Side-chain substitutions in a minibinder against a Reichenbachiella AIG2-like protein

The binder covered a surface made mostly of loops and short helical stretches, where tyrosines and other hydrophobic side chains lay among acidic ones. That surface belonged to a gamma-glutamylcyclotransferase AIG2-like domain-containing protein from an unclassified Reichenbachiella. All structures and binding effects described here were computed, and none was measured.

Target sequence: MNTTQRLFVYGTLLQSHDNPYARLLRANARYLADGIFQGKLYQVDVYPGVLSSADPSHQVHGQVYEFDKANADQVLIQLDAYEGIGPDFSWPHEYVRESASIHCGEKTYTCWVYLYNRRVAEHQWIASGRFI

Starting binder, 84 residues: SESSRRLALLYYVRKQLKNALSKYGTVSREDGELILTPKDDSEESQPVEEFFDEQVEEIKEYFPEDGELIDEFKDELLEFYQSQ

Folding the sequences together gives this model.
Amino acid sequence: MNTTQRLFVYGTLLQSHDNPYARLLRANARYLADGIFQGKLYQVDVYPGVLSSADPSHQVHGQVYEFDKANADQVLIQLDAYEGIGPDFSWPHEYVRESASIHCGEKTYTCWVYLYNRRVAEHQWIASGRFI
Amino acid sequence: SESSRRLALLYYVRKQLKNALSKYGTVSREDGELILTPKDDSEESQPVEEFFDEQVEEIKEYFPEDGELIDEFKDELLEFYQSQ
Repeated sequence: MNTTQRLFVYGTLLQSHDNPYARLLRANARYLADGIFQGKLYQVDVYPGVLSSADPSHQVHGQVYEFDKANADQVLIQLDAYEGIGPDFSWPHEYVRESASIHCGEKTYTCWVYLYNRRVAEHQWIASGRFI
Repeated sequence: SESSRRLALLYYVRKQLKNALSKYGTVSREDGELILTPKDDSEESQPVEEFFDEQVEEIKEYFPEDGELIDEFKDELLEFYQSQ
């Protein structure tokens, strides 16, 4: 099934970061809006990860990108590899890609999100919900 | 800014090296040296530092003016594993 796909980014794929995969994202998807994911942002290494939260006061700030339908899957496979997801990576993968609702002002978009898939400690929580 | 750019490079290098280890094999300590053992038993183990040196060459192609910083970040990750 070929539907419009979107990705919410909150870490090293943000527009402010210059790396090959942030460039790949920007070359193949358009910036749509700033958005908020209901979740908690953690300092999982020098880079961040997020977990979903049932508490609506928990907000993670980021950016939503929208893919051209024709190339979304090919690009997402490469971004998955950047996030340590794929058959060649040791299980459990560091991140998983899941669908979530992202709030962009008055609109809500269904977006892919890279969720952290390993243990976190609460002292790692970035209460501001903003990375860099 | 230069500070922002340095952090972005650190995050990328850290992620790429951790991903490379995850794909290739497992790390163990032998006589105080970190050794990477491939998933495929038919391949030879090697020092993690040698493996990282190989991996960072590709990173340096994307960031040709940052070779010293990339080596510094590689060494920081290596030191972290050595302290485990």

The binder's first helix ran from target H17, past V46, Y47 and Y82, to the loop holding D88, F89 and S90. Binder Y62 and F63 rested near target P20. Each design was made from the best one so far, the incumbent, and compared with it. Substitutions always refer to the binder.

The first design was N19L. Binder N19 hydrogen-bonded to the backbone of target A81 and Y82 and packed against F89. With leucine there, binding was expected to decrease relative to the incumbent. L19 lay against target Y82 and F89, but the hydrogen bonds were gone, as was the one between the backbones of binder S22 and target S90. Hydrophobic contact apparently could not replace the amide's polar bonds.

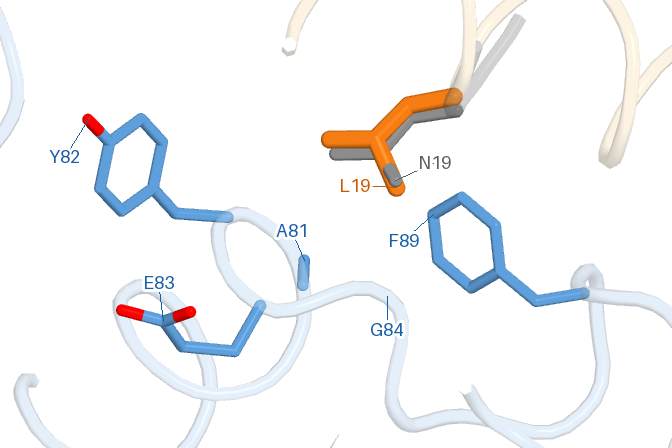
N19L with target A81, Y82, E83, G84 and F89, showing the old side chain in gray, the new one in orange and the target's residues in blue. Each close-up shows one of several predicted models, with close polar atoms joined by dashes; some don't hold up in repeat predictions, and the text doesn't count them.

Next, Y12H, K15W, K18M and Y62R came together. Y12 touched target N19, P20, Y21 and Y82, and Y62 touched P20. K15 lay along target Y47 and Y82 and paired with E83, while K18 paired with D45 and E94 and hydrogen-bonded to Y47. The combination was predicted to reduce affinity sharply, and no reliable binding arrangement emerged. Removing both lysines from an acidic patch was a plausible cause, though no single substitution could be blamed.

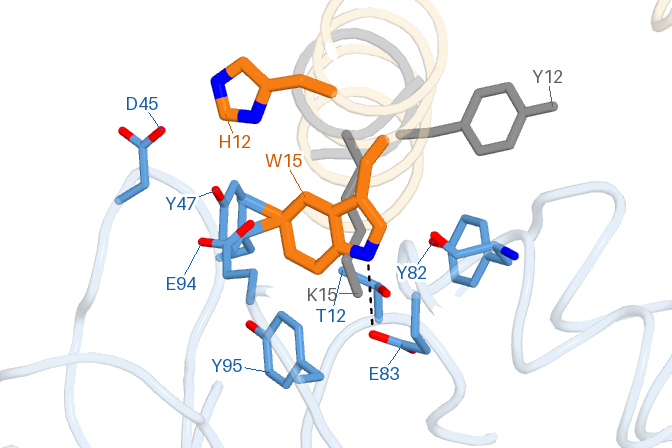
K15W and Y12H with target T12, D45, Y47, Y82, E83, E94 and Y95.

S22L replaced a serine that hydrogen-bonded to target S90 through both its backbone and its hydroxyl. The modelled interaction suffered badly, and the binder could not be placed with confidence. Leucine has no hydroxyl and was probably too bulky where the two backbones came so close.

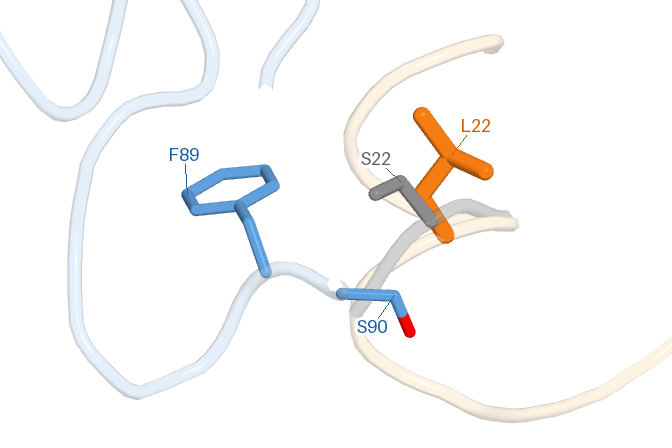
S22L with target F89 and S90.

Y12W enlarged the ring that sat against target N19, P20, Y21 and Y82. Introducing it decreased the binder's predicted affinity. W12 kept those neighbors except N19, and binder R14 lost touch with target Y47, while binder K15 gained packing against E83. The larger ring may have nudged the helix out of its better fit.

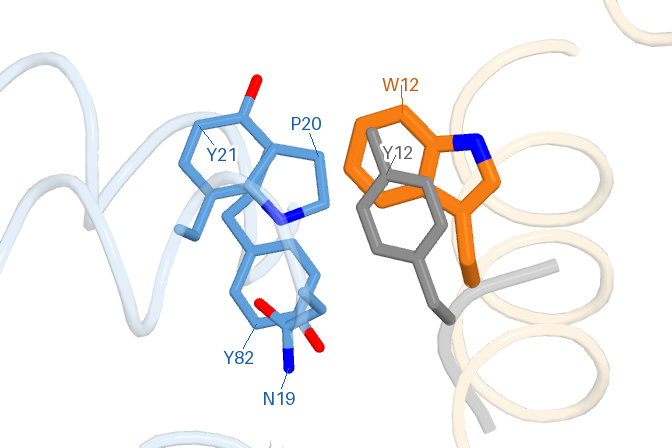
Y12W with target N19, P20, Y21 and Y82.

S22P returned to the serine bonded to target S90. Against the incumbent, predicted binding was far weaker, with no dependable model of the complex. Proline, like leucine, lacks the hydroxyl, and it also tends to distort a helix. Both results suggested that the close polar fit to S90 mattered.

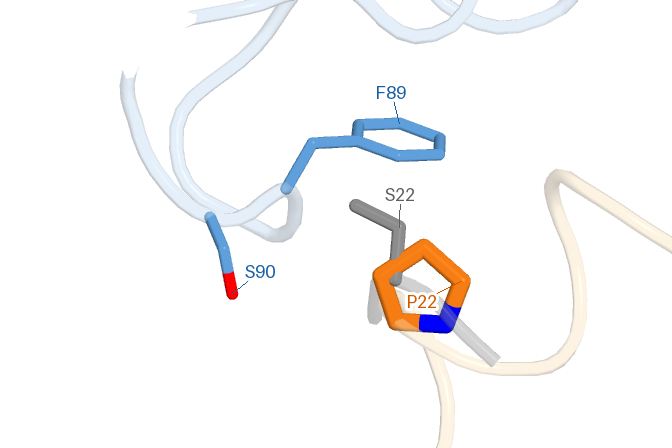
S22P with target F89 and S90.

K23Q took the charge off a side chain lying against target D88 and F89. Binding was expected to stay about level, and the incumbent was retained. Q23 touched the same residues, which suggested that this position contributed packing and had little need for a positive charge.

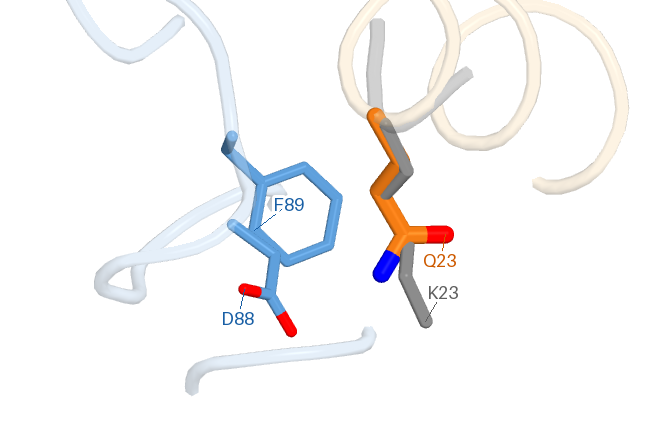
K23Q with target D88 and F89.

L10F put an aromatic ring where leucine had met target V46. It was predicted to reduce affinity. F10 still touched V46, and the changes elsewhere matched those of Y12W: binder R14 left target Y47 and binder K15 packed against E83. The extra bulk found no new partner and perhaps shifted the helix.

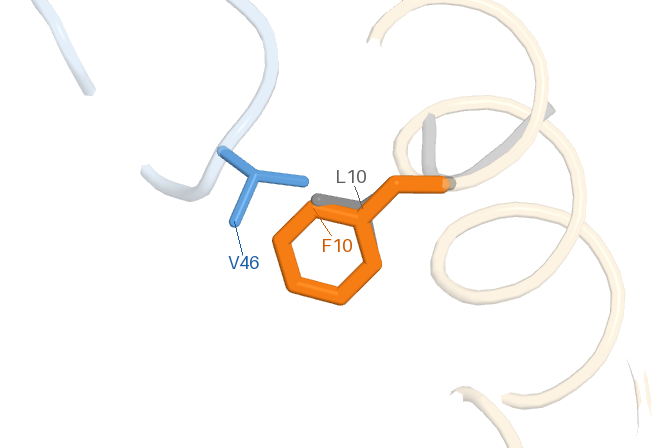
L10F with target V46.

Another design combined Y11D, S22Y, Y62F and F63T. Y11 nestled among target T12, H17, V46, Y47 and F131, and S22 bonded to S90. Y62 and F63 both touched target P20, and F63 also reached target N19. The computed interaction suffered severely, leaving the binder's position uncertain. A carboxylate would suit the largely hydrophobic site of Y11 poorly, but the loss of S22 might have been enough by itself.

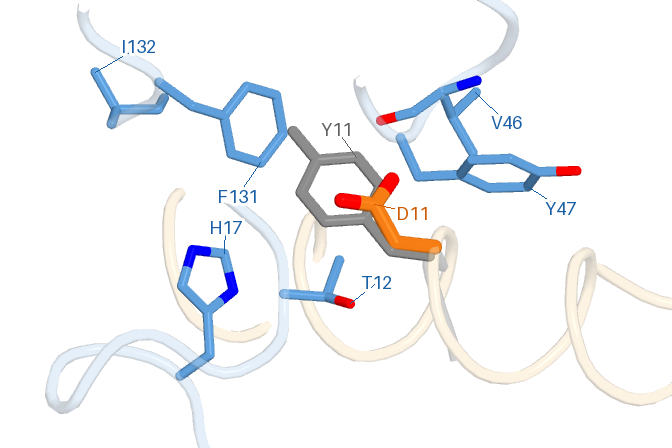
Y11D with target T12, H17, V46, Y47, F131 and I132.

R14E reversed the charge of a residue that lay across target D45, V46 and Y47 and formed a salt bridge with D45. Introducing it greatly decreased predicted affinity, and no convincing complex formed in the model. The glutamate was probably repelled by D45.

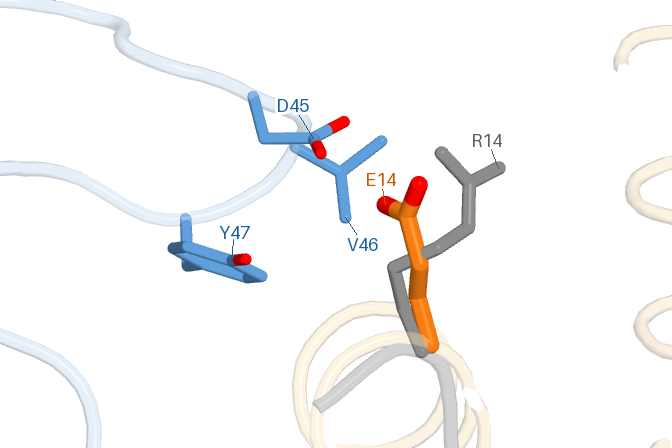
R14E with target D45, V46 and Y47.

S4Q, Y62F, F63Y and E68D were then made together. S4 and E68 had no steady contact with the target, whereas Y62 touched P20 and F63 touched target N19 and P20. Predicted binding was stronger, and this design became the incumbent, carrying all four substitutions forward. F62 packed against target N19, P20 and R23, and the new hydroxyl of Y63 hydrogen-bonded to the backbone of D18. Q4 and D68 stayed clear of the target. The rearranged aromatic pair offered a possible explanation, but no substitution was tested alone.

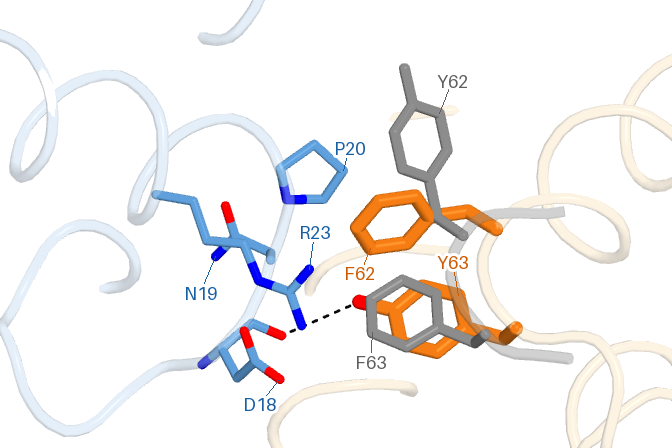
Y62F and F63Y with target D18, N19, P20 and R23.

N19M again replaced the binder asparagine that bonded to the backbone of target A81 and Y82 and touched F89. Binding was expected to decrease relative to the new incumbent. M19 touched only target G84. Like leucine, methionine could not supply the hydrogen bonds, which was the likely cost in both designs.

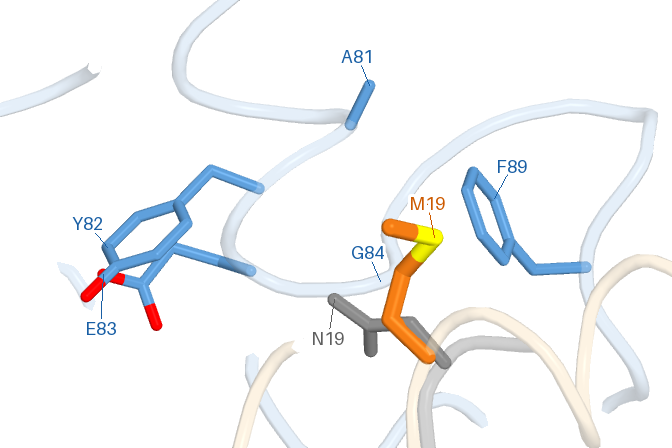
N19M with target A81, Y82, E83, G84 and F89.

K15A, Q16R, N19S and F62W followed as a group. K15 touched target Y47 and Y82 and paired with E83, and Q16 only grazed Y21 and Y82. Binder N19 bonded to the target backbone at A81 and Y82, and F62 lay against target N19, P20 and R23. The group was predicted to reduce affinity greatly, and it yielded no trustworthy structure of the complex. Shortening both K15 and N19 may have stripped the helix of central anchors, although the individual effects could not be separated.

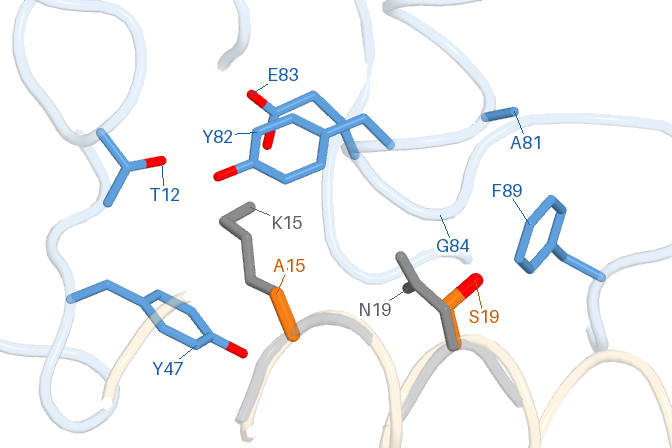
K15A and N19S, laid onto the earlier design's pose, with target T12, Y47, A81, Y82, E83, G84 and F89.

R14A cut back the arginine that covered target D45, V46 and Y47 and paired with D45. The modelled interaction benefited, and R14A joined the incumbent. A14 packed against target Y47. Binder Y81 gained a hydrogen bond to D45, L77 reached V46 and Y63 touched P20. Meanwhile binder K18 lost its bonds to target Y47 and E94, and F62 left R23. The small side chain seemingly let the binder's third helix approach the target. The salt bridge thus appeared dispensable, and R14E had probably suffered from the acid it added more than from the arginine it removed.

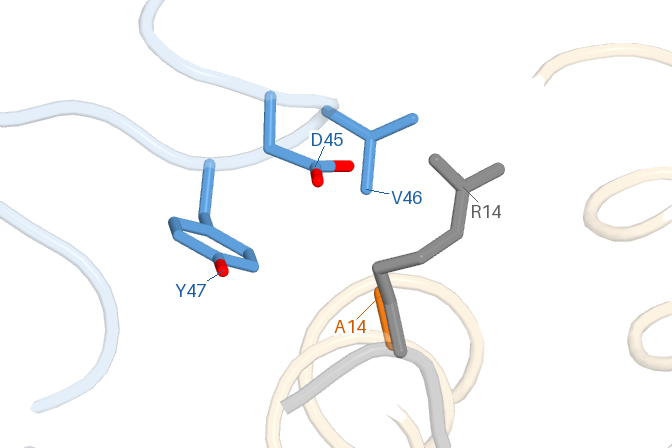
R14A with target D45, V46 and Y47.

K15L altered only the lysine that lay along target Y47 and Y82 and paired with E83. Introducing it decreased predicted affinity steeply, and the binder's placement became unreliable. Leucine offered hydrophobic surface but neither the reach nor the charge to meet E83. The loss of this lysine might also have contributed to the poor predictions for the combinations containing K15W and K15A.

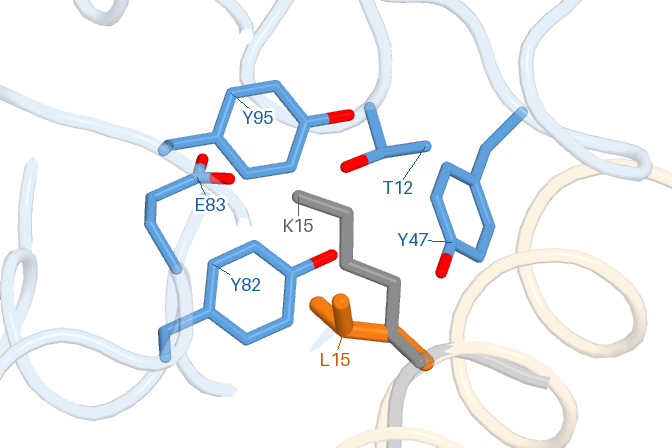
K15L, laid onto the earlier design's pose, with target T12, Y47, Y82, E83 and Y95.

Y12P removed the ring that rested on target N19, P20, Y21 and Y82. Predicted binding was far weaker than the incumbent's. P12 touched only target N19, and binder Y63 lost its hydrogen bond to D18. Proline probably left the site underfilled and strained the helix. Taken with Y12W, this suggested that tyrosine was about the size the site needed.

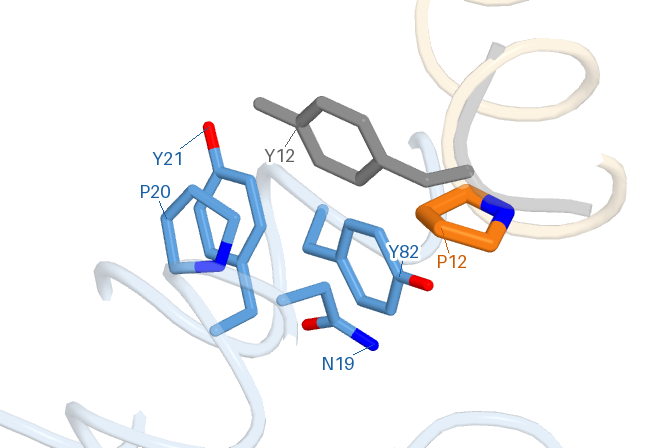
Y12P with target N19, P20, Y21 and Y82.

K23R kept the positive charge on the side chain beside target D88 and F89. Binding was expected to stay roughly level, so the incumbent remained. R23 on the binder packed against the same residues without forming a salt bridge. Lysine, glutamine and arginine seemed interchangeable here.

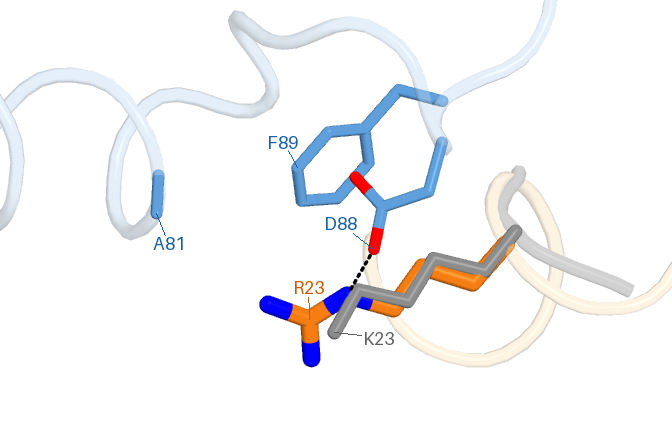
K23R with target A81, D88 and F89.

F62Y restored the original tyrosine in place of a phenylalanine that by then touched only target P20. It was predicted to preserve affinity and was not carried forward. Y62 made no steady target contact, binder A8 left H17, Y63 left P20, and binder K18 came near the like charge of target R118. These contacts did not explain the even result, though it implied that phenylalanine was not essential in this background.

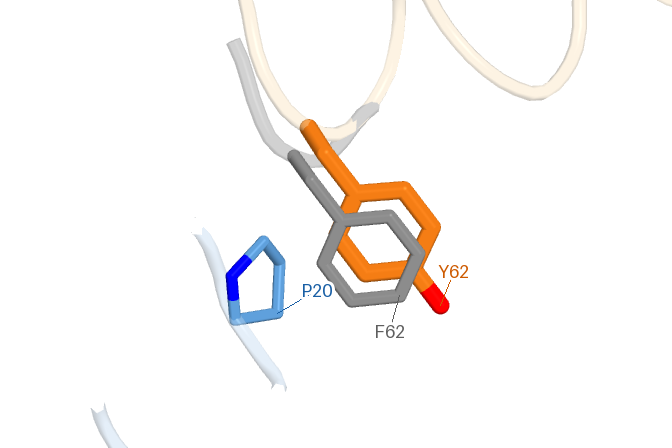
F62Y with target P20.

A8D placed an acid where alanine had touched target H17. The computed interaction benefited, and the design became the incumbent. D8 hydrogen-bonded to H17 and to the backbone of target D18 and packed against both, while binder Q4 also bonded to H17. Binder Y11 lost contact with H17, Y63 lost its bond to D18, and L77 left V46. The short carboxylate apparently suited the histidine and the exposed loop backbone well enough to outweigh those losses.

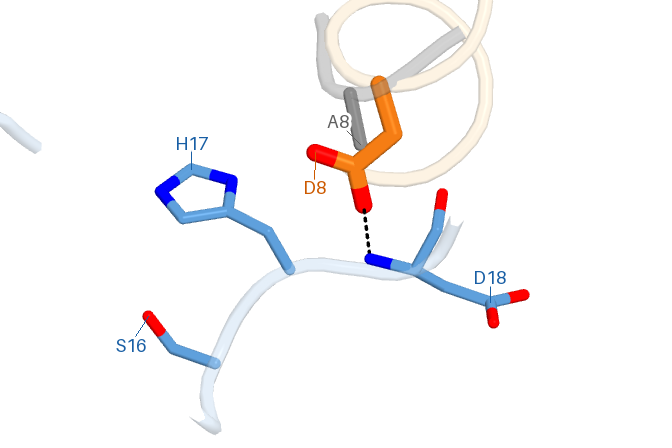
A8D with target S16, H17 and D18.

That design was the best overall, carrying S4Q, A8D, R14A, Y62F, F63Y and E68D. It was predicted to bind far more strongly than the starting binder, with a confidently modelled interface.

Final binder: SESQRRLDLLYYVAKQLKNALSKYGTVSREDGELILTPKDDSEESQPVEEFFDEQVEEIKEFYPEDGDLIDEFKDELLEFYQSQ

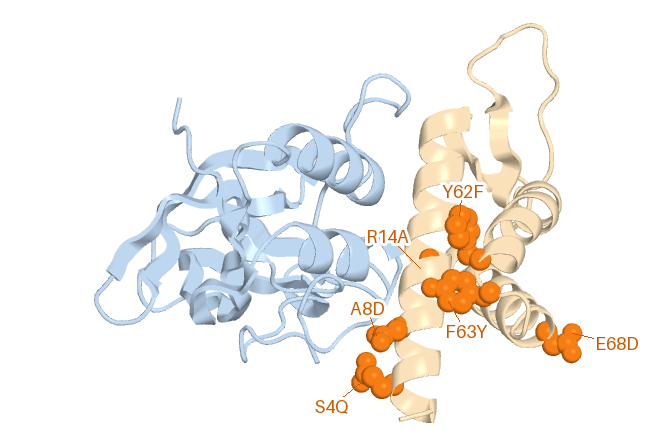
The whole final complex, with the target in pale blue, the binder in pale orange and the side chains that differ from the start as orange spheres.

For this target, the predictions favored a helix with closely fitted polar anchors: lysine at binder position 15 for target E83, asparagine at 19 for the backbone of A81 and Y82, and serine at 22 for S90. They favored tyrosine at 12 against target P20, Y21 and Y82, and leucine over phenylalanine at 10 against V46. Alanine at 14 left binder Y81 able to reach target D45, and aspartate at 8, accompanied by Q4, engaged the H17 loop. Binder Y11 and K18 stayed in the interface but were never changed alone, so their importance was less certain. Position 23 accepted the long polar side chains tried, and 62 accepted phenylalanine or tyrosine. The changes to avoid, by these predictions, were an acid at 14, proline at 12 or 22, larger rings at 10 or 12, and hydrophobic replacements for the anchors at 15, 19 and 22.